# Side-chain swaps in a minibinder against a DUF2188 family protein

The target was a bacterial DUF2188 family protein, or possibly one domain of it.

Target sequence: MANSNNYWTHQRPDGTWATKREGGTNASSVSPTQAEEWERNKELARESGGEAFLTNREHKIRERNTYGNDPRKTKG

Starting minibinder: SELERLRREIKRLIRQIPDPLERRMMNFILDDMEEFLERARRSGALSARLRRRVIRSYRSIIELLRSILREAREQQAA

Modelled complex:
């Protein structure tokens, strides 16, 4: 969980939204809208068993989804 | 250059963030901004307008970082 499969989405200066794997060299995806890119981020994080993070235009964390050993998968 | 100076200041401030999640967030943002800038430079798409937007974004990030550090200082004082 610590860092290797975490994906972050933020808005770029041209108004597009980018998702990048933490520690990666290139953006994994770029889309014109936050909603499209957030869904792509969640797919990437789920496939890798990591975490998906979304920041707003002011760079605050808005959403966090954890997919690996996530205790919340066990409902009660 | 102004961009290089701002980038160095951002890195300096990030190192001071005590919360590991906030530090990871700010590193991610800076890394993607640098990739965006480098791609624009290589393709010749770094217009004066786009350069000004990047400068404004870097300055906004510095303001955010100073806010984060101020809040951390206040928590230590409590």
């Amino acid at each position: 969980m610590a860092n290797s499969n975490n994906y972050w989405t933020h808005q770029r200066p041209d108004g597009t939204w980018a998702t990048k794997r933490e520690g990666g060299t290139n953006a994994s995806s770029v889309s014109p809208t936050q909603a499209e890119e957030w869904e792509r981020n969640k797919e990437l994080a789920r496939e890798s068993g990591g975490e998906a993070f979304l920041t707003n235009r002011e760079h605050k964390i808005r959403e966090r989804n954890t997919y690996g050993n996530d205790p919340r998968k066990t409902k009660g | 250059s102004e961009l290089e100076r701002l980038r160095r200041e951002i890195k300096r401030l990030i190192r001071q963030i005590p919360d590991p999640l906030e530090r990871r967030m700010m590193n991610f943002i800076l890394d993607d901004m640098e990739e965006f800038l480098e791609r624009a430079r290589r393709s010749g798409a770094l217009s004066a307008r786009l350069r000004r937007r990047v400068i404004r974004s870097y300055r906004s990030i510095i303001e955010l970082l100073r806010s984060i550090l101020r809040e951390a200082r206040e928590q230590q004082a409590a």

All structures and effects described here came from computational predictions of the binding interface, and none was measured.

## Candidate 1: E35I and I61Y

With E35I and I61Y, predicted affinity fell. The binder's Glu35, in helix 2, had formed a salt bridge with the target's Lys20, lain against Asn26 and Ala27, and hydrogen-bonded to the Ala27 backbone. Its Ile61, in helix 3, had only grazed the target's His59. Isoleucine cannot replace a carboxylate's polar bonds, but the new complex could not be modelled reliably, so the cause stayed uncertain. The starting design remained the parent, the design on which the next swaps were made.

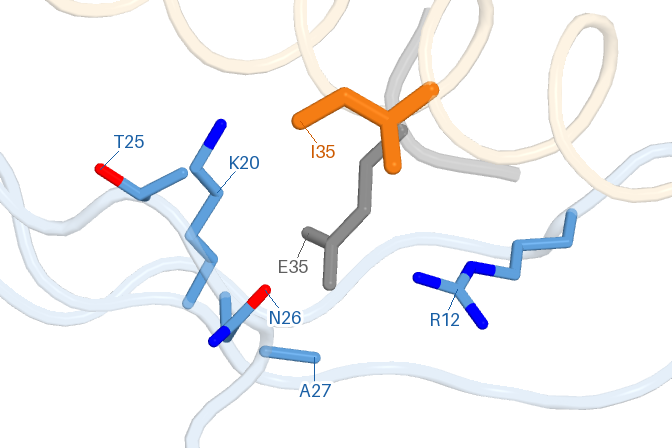
E35I near the target's Lys20, Asn26 and Ala27, with the old side chain in gray, the new one in orange and target residues in blue. Throughout, dashed lines are the polar contacts of just the one model drawn; the text follows the consensus of the predictions, so the two can differ.

## Candidate 2: M26Y

M26Y made the modelled interaction much stronger. Met26, in binder helix 2, had made no lasting contact, whereas tyrosine rested against the target's His59. An aromatic ring offers histidine a broad, flat surface, which probably explained the gain. This candidate became the parent.

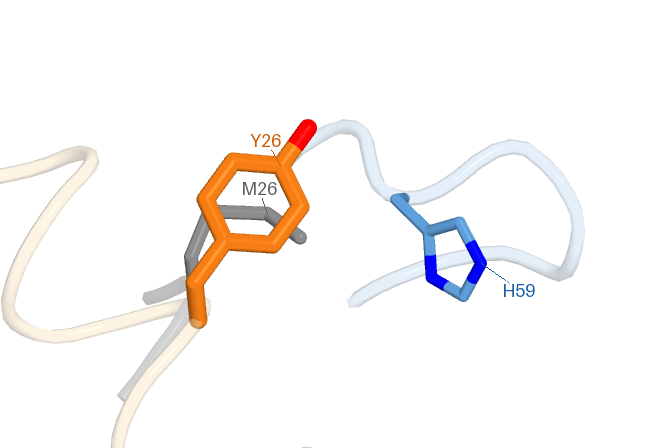
M26Y beside the target's His59.

## Candidate 3: M25N and D31S

Predicted affinity rose sharply with M25N and D31S, both in helix 2. The binder's Met25 had leaned on the target's Trp8, Thr55 and His59. Asparagine kept the Trp8 contact, reached Ile61, and used its amide to hydrogen-bond with Thr55 and the His59 backbone. Binder Asp31 had only brushed the target's Lys20, while serine bonded to it through both side chain and backbone.

Elsewhere, binder Tyr26 gained a hydrogen bond to the target's His59 backbone, Arg24 met Trp8, and Arg53 met Pro13, although Leu50 left Asp14. The added hydrogen bonds plausibly helped, but neither swap could be credited alone. Both were carried forward.

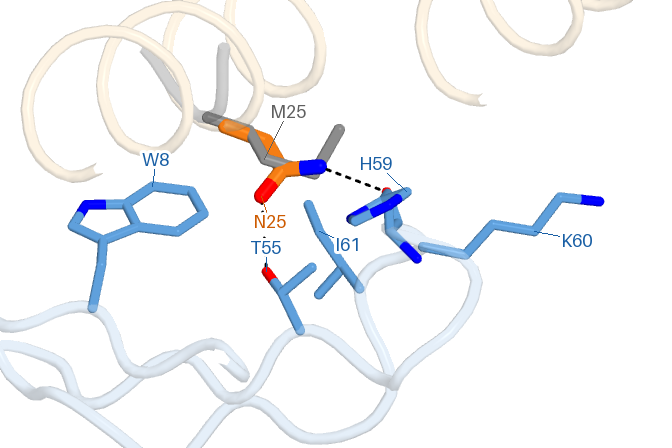
M25N among the target's Trp8, Thr55, His59 and Ile61.

## Candidate 4: F28H

F28H was far inferior by the score. Phe28, in binder helix 2, had spread across the target's Trp8, Thr9, His10 and Lys20, and histidine retained only Trp8. The binder's Arg24 also slipped off Trp8, Met33 left His10, and Asn25 lost its bond to Thr55. The smaller, more polar ring apparently covered this strand surface too poorly to hold its neighbours in place. Phe28 stayed.

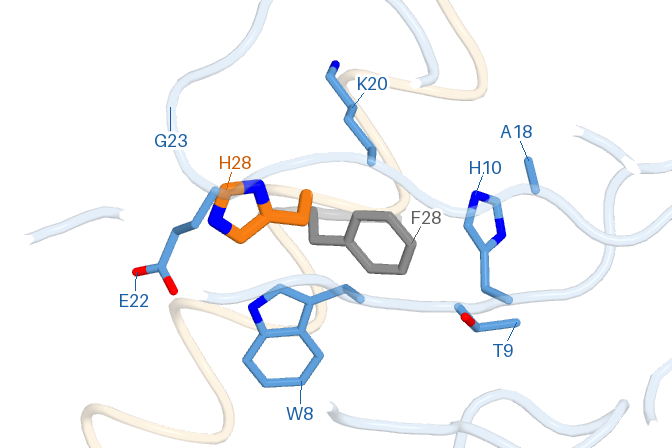
F28H against the target's Trp8, Thr9, His10 and Lys20.

## Candidate 5: D32Y and E35K

The predicted effect of D32Y with E35K was strongly negative. Asp32, in binder helix 2, had nestled against the target's His10, hydrogen-bonded to it and formed a salt bridge with Arg12. In this parent, Glu35 lay against the target's Asn26. Removing both acids and adding a lysine probably suited the positively charged patch badly, though the model gave no trustworthy arrangement to check. The parent was unchanged.

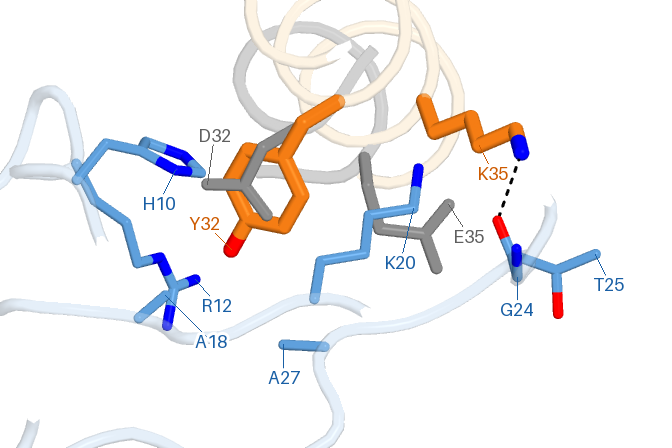
D32Y and E35K near the target's His10, Arg12, Lys20 and Ala27.

## Candidate 6: S57T and A78Q

Together, S57T and A78Q proved superior by the score. In binder helix 3, Thr57 only skimmed the target's Pro13 and His59, as serine had. Position 78, at the binder's tail, made no sustained contact with either side chain. Binder Leu50 gained contact with the target's Pro13, but the swapped residues' own contacts did not explain the improvement. This candidate became the parent.

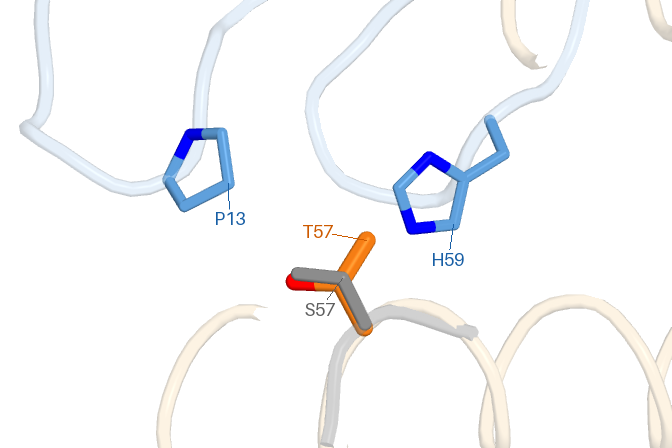
S57T near the target's Pro13 and His59.

## Candidate 7: E74R

E74R left predicted affinity essentially level. Neither glutamate nor arginine at this spot, late in binder helix 3, engaged the target, so the reversed charge presumably had little to act on. The swap was not kept.

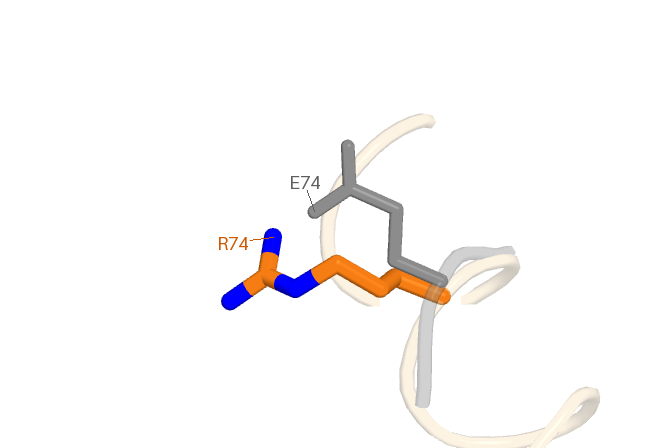
E74R, with no target residue close enough to be drawn.

## Candidate 8: R39D and I68D

The modelled interaction became much weaker with R39D and I68D. Arg39, in binder helix 2, had lightly touched the target's Asn26, and aspartate lost that contact. In helix 3, Asp68 formed a salt bridge with the target's Lys60, where isoleucine had had no regular partner. However, binder Tyr26 lost its hold on the target's His59, and Leu50 left Pro13. These losses may have outweighed the new bridge, and the pair was dropped.

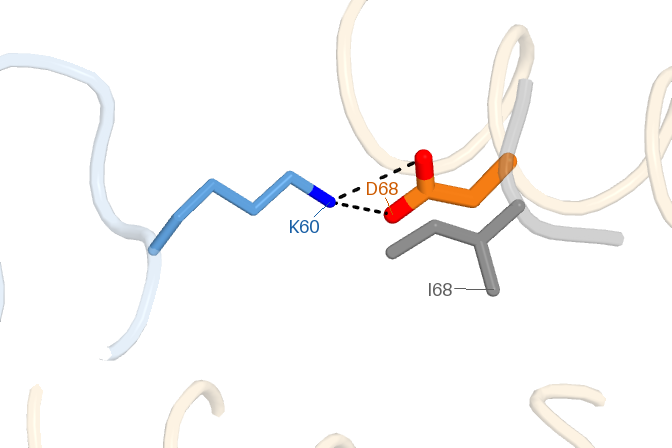
I68D beside the target's Lys60.

## Candidate 9: E35L and L50Y

Combining E35L with L50Y sent predicted affinity steeply down. In the current parent, Glu35 had its salt bridge to the target's Lys20, its bond to the Ala27 backbone, and its contacts with Asn26 and Ala27. Leucine merely touched Ala27. In binder helix 3, Leu50 had covered the target's Pro13 and Asp14, while tyrosine kept only Asp14. Either the lost polar bonds or the lost nonpolar contact could have mattered, and neither swap was kept.

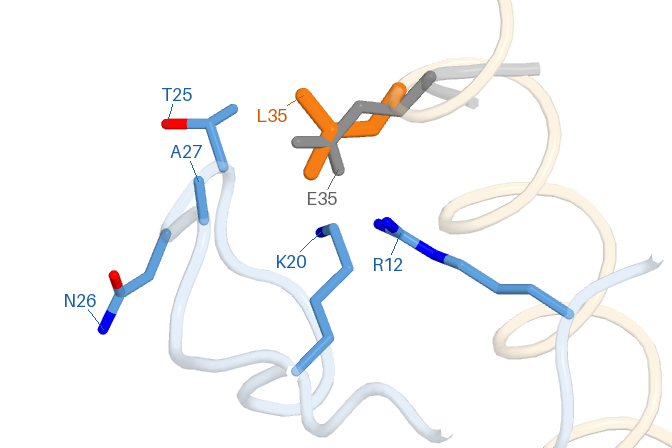
E35L near the target's Lys20, Asn26 and Ala27.

## Candidate 10: E35D and R53H

E35D with R53H had a negative predicted effect. The shorter Asp35 kept its charge but paired with the target's Arg12, giving up Lys20, Asn26 and Ala27. Arg53, in binder helix 3, had lain along the target's Pro13 and hydrogen-bonded to its backbone, whereas histidine scarcely reached it. Side-chain length may have mattered at either position. The parent stood.

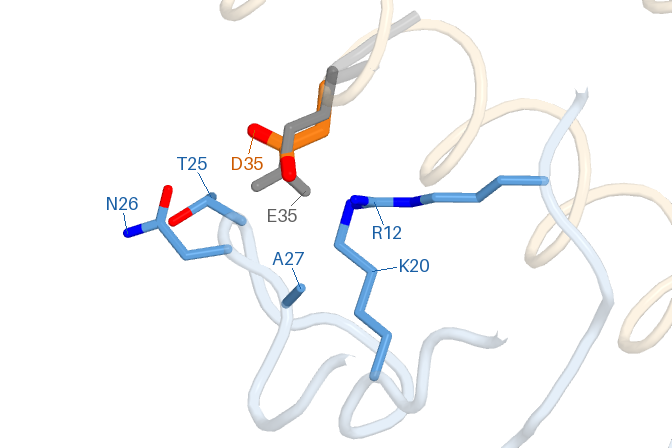
E35D near the target's Arg12, Lys20, Asn26 and Ala27.

## Candidate 11: N25L and L64V

The candidate carrying N25L and L64V was markedly inferior by the score. Leu25 fitted against the target's Trp8, Thr55 and Ile61 but could not make asparagine's hydrogen bonds. In binder helix 3, Leu64 had contacted the target's His59 and Lys60, and valine kept only Lys60. Binder Arg24 also lost Trp8, and Phe28 lost Thr9. The result was consistent with position 25 needing a polar group, though it did not isolate that swap. Both were discarded.

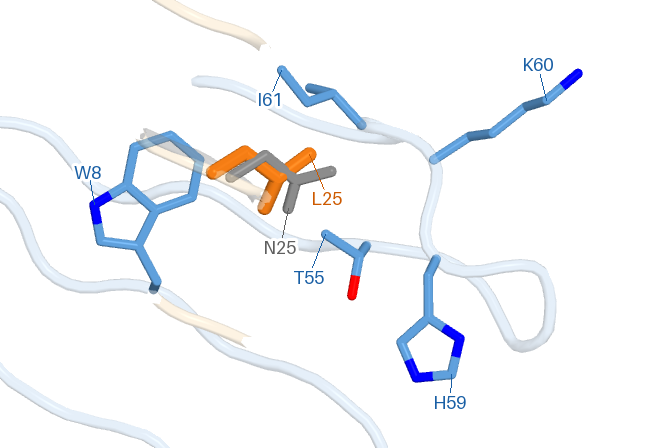
N25L among the target's Trp8, Thr55, His59 and Ile61.

## Candidate 12: D32M and E35H

Predicted affinity fell a long way with D32M and E35H. The binder's acids had formed salt bridges with the target's Arg12 and Lys20, and neither methionine nor histidine carries a negative charge. That was a likely cause, but the binder's placement was too uncertain to read new contacts. The parent was retained.

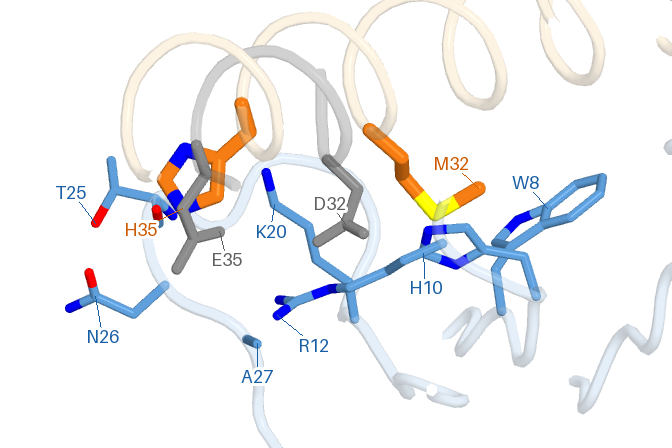
D32M and E35H near the target's His10, Arg12, Lys20 and Ala27.

## Candidate 13: L64A

By the score, L64A was about even with the parent. Alanine made only glancing contact with the target's Glu58, His59 and Lys60, where leucine had sat against the last two. Meanwhile, binder Ser60 hydrogen-bonded to the target's His59, Ile68 met Lys60, and Thr57 settled onto Pro13 as Leu50 left it. These shifts may have compensated for the lost bulk. Leu64 stayed, but its dispensability pointed towards N25L as the costlier swap in candidate 11.

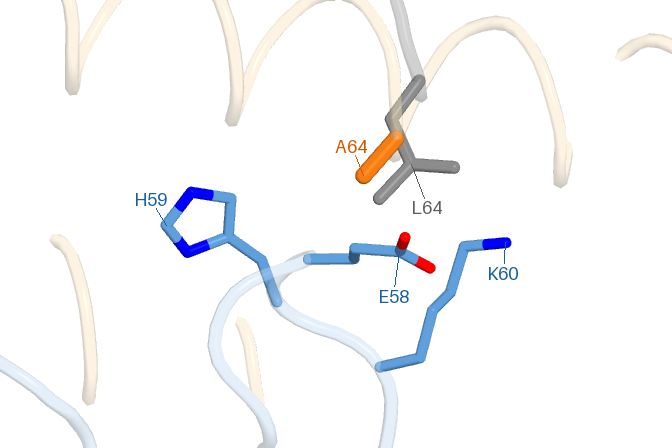
L64A beside the target's Glu58, His59 and Lys60.

## Candidate 14: D32W and F36Y

D32W and F36Y greatly weakened the modelled interaction. Tryptophan put a bulky ring where binder Asp32 had bonded to the target's His10 and Arg12. Tyrosine added a hydroxyl to Phe36, which had lain across the target's Arg12, Pro13 and Asp14 one helical turn along. No dependable complex emerged, so crowding and lost charge were only possible explanations. Neither swap was kept.

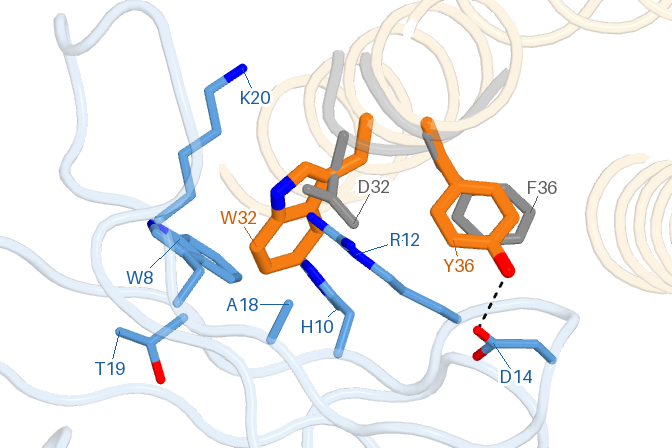
D32W and F36Y near the target's His10, Arg12 and Asp14.

## Candidate 15: R39D

On its own, R39D had a neutral predicted effect. The binder again lost its faint contact with the target's Asn26, which apparently contributed little. The parent kept Arg39.

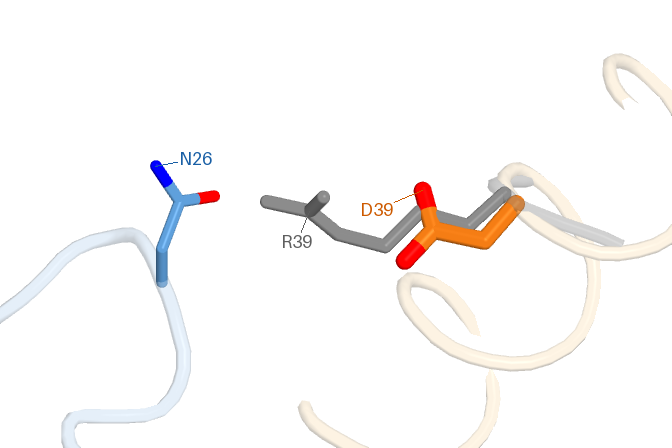
R39D near the target's Asn26.

## Candidate 16: I68D

I68D alone lowered predicted affinity. As in candidate 8, Asp68 formed a salt bridge with the target's Lys60, while binder Tyr26 lost both its contact with His59 and its bond to that residue's backbone. This tied the disruption to I68D, although the drop was smaller than with R39D alongside it. The new bridge seemed a poor trade for the tyrosine's interactions, and the swap was dropped.

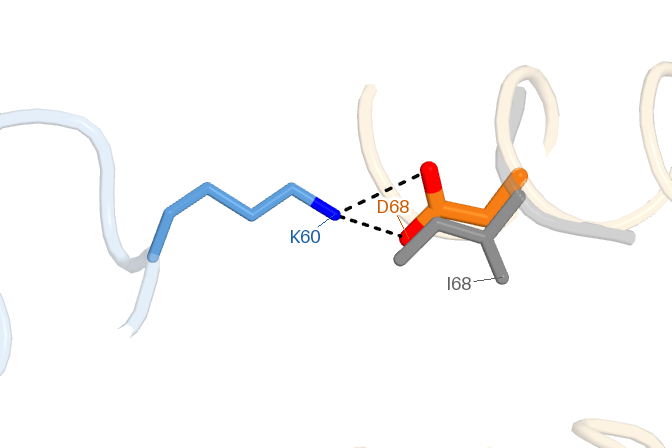
I68D next to the target's Lys60.

## Candidate 17: L21F and T57I

With L21F and T57I, the predicted effect was heavily negative. Leu21, in binder helix 2, had fitted against the target's Trp8, Phe53 and Ile61, and phenylalanine lost Ile61. Binder Ile57 pressed more closely on the target's Pro13 than threonine had, but Asn25 lost its bond to Thr55 and Phe28 left Thr9. Added bulk at either site may have nudged the binder out of position. The parent was kept.

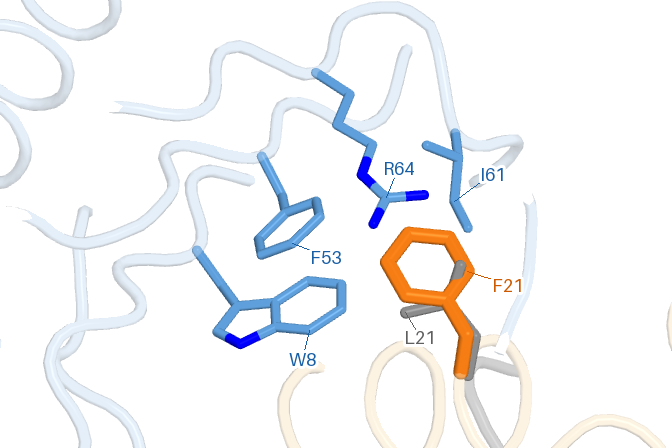
L21F against the target's Trp8, Phe53 and Ile61.

## The final design

Candidate 6 was the best overall, carrying M25N, M26Y, D31S, S57T and A78Q. Its predicted affinity was far above that of the starting design, and its interface was modelled with confidence.

Final sequence: SELERLRREIKRLIRQIPDPLERRNYNFILSDMEEFLERARRSGALSARLRRRVIRTYRSIIELLRSILREAREQQAQ

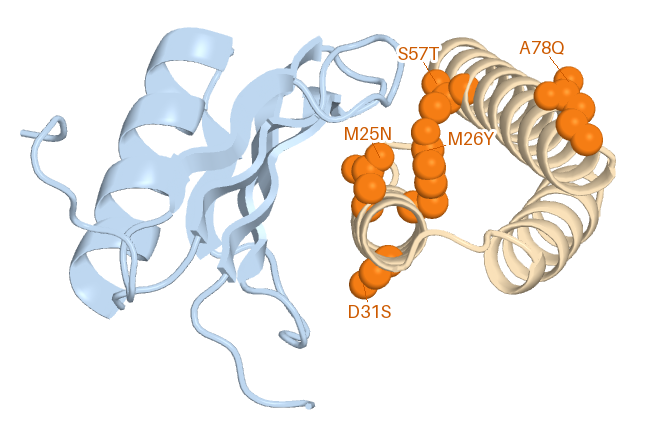
The final complex, with the target in pale blue, the binder in pale orange and side chains that differ from the start as orange spheres.

## What this target wants from a binder

The predictions favored an interface carried mainly by binder helix 2. The clearest preferences, each tested alone, were tyrosine at 26 against the target's His59 and phenylalanine at 28 across Trp8, Thr9, His10 and Lys20. Paired swaps supported asparagine at 25, bonding to the target's Thr55 and His59 backbone, and a small polar serine at 31, bonding to Lys20. They also supported acids facing the basic patch: aspartate at 32 for His10 and Arg12, and the longer glutamate at 35 for Lys20.

Nonpolar contacts completed the modelled fit, with binder Leu21 against the target's Trp8, Phe53 and Ile61, and binder Met33, Phe36, Leu50 and Val54 around Pro13, whose backbone bonded to Arg53. Positions 39, 64 and 74 tolerated the single swaps tried.

The predictions argued against histidine at 28 and against aspartate at 68, whose salt bridge came at Tyr26's expense. With less certainty, because these swaps came in pairs, they also disfavored replacing Asp32 or Glu35, making position 25 nonpolar, and putting larger aromatic side chains at 21, 36 or 50.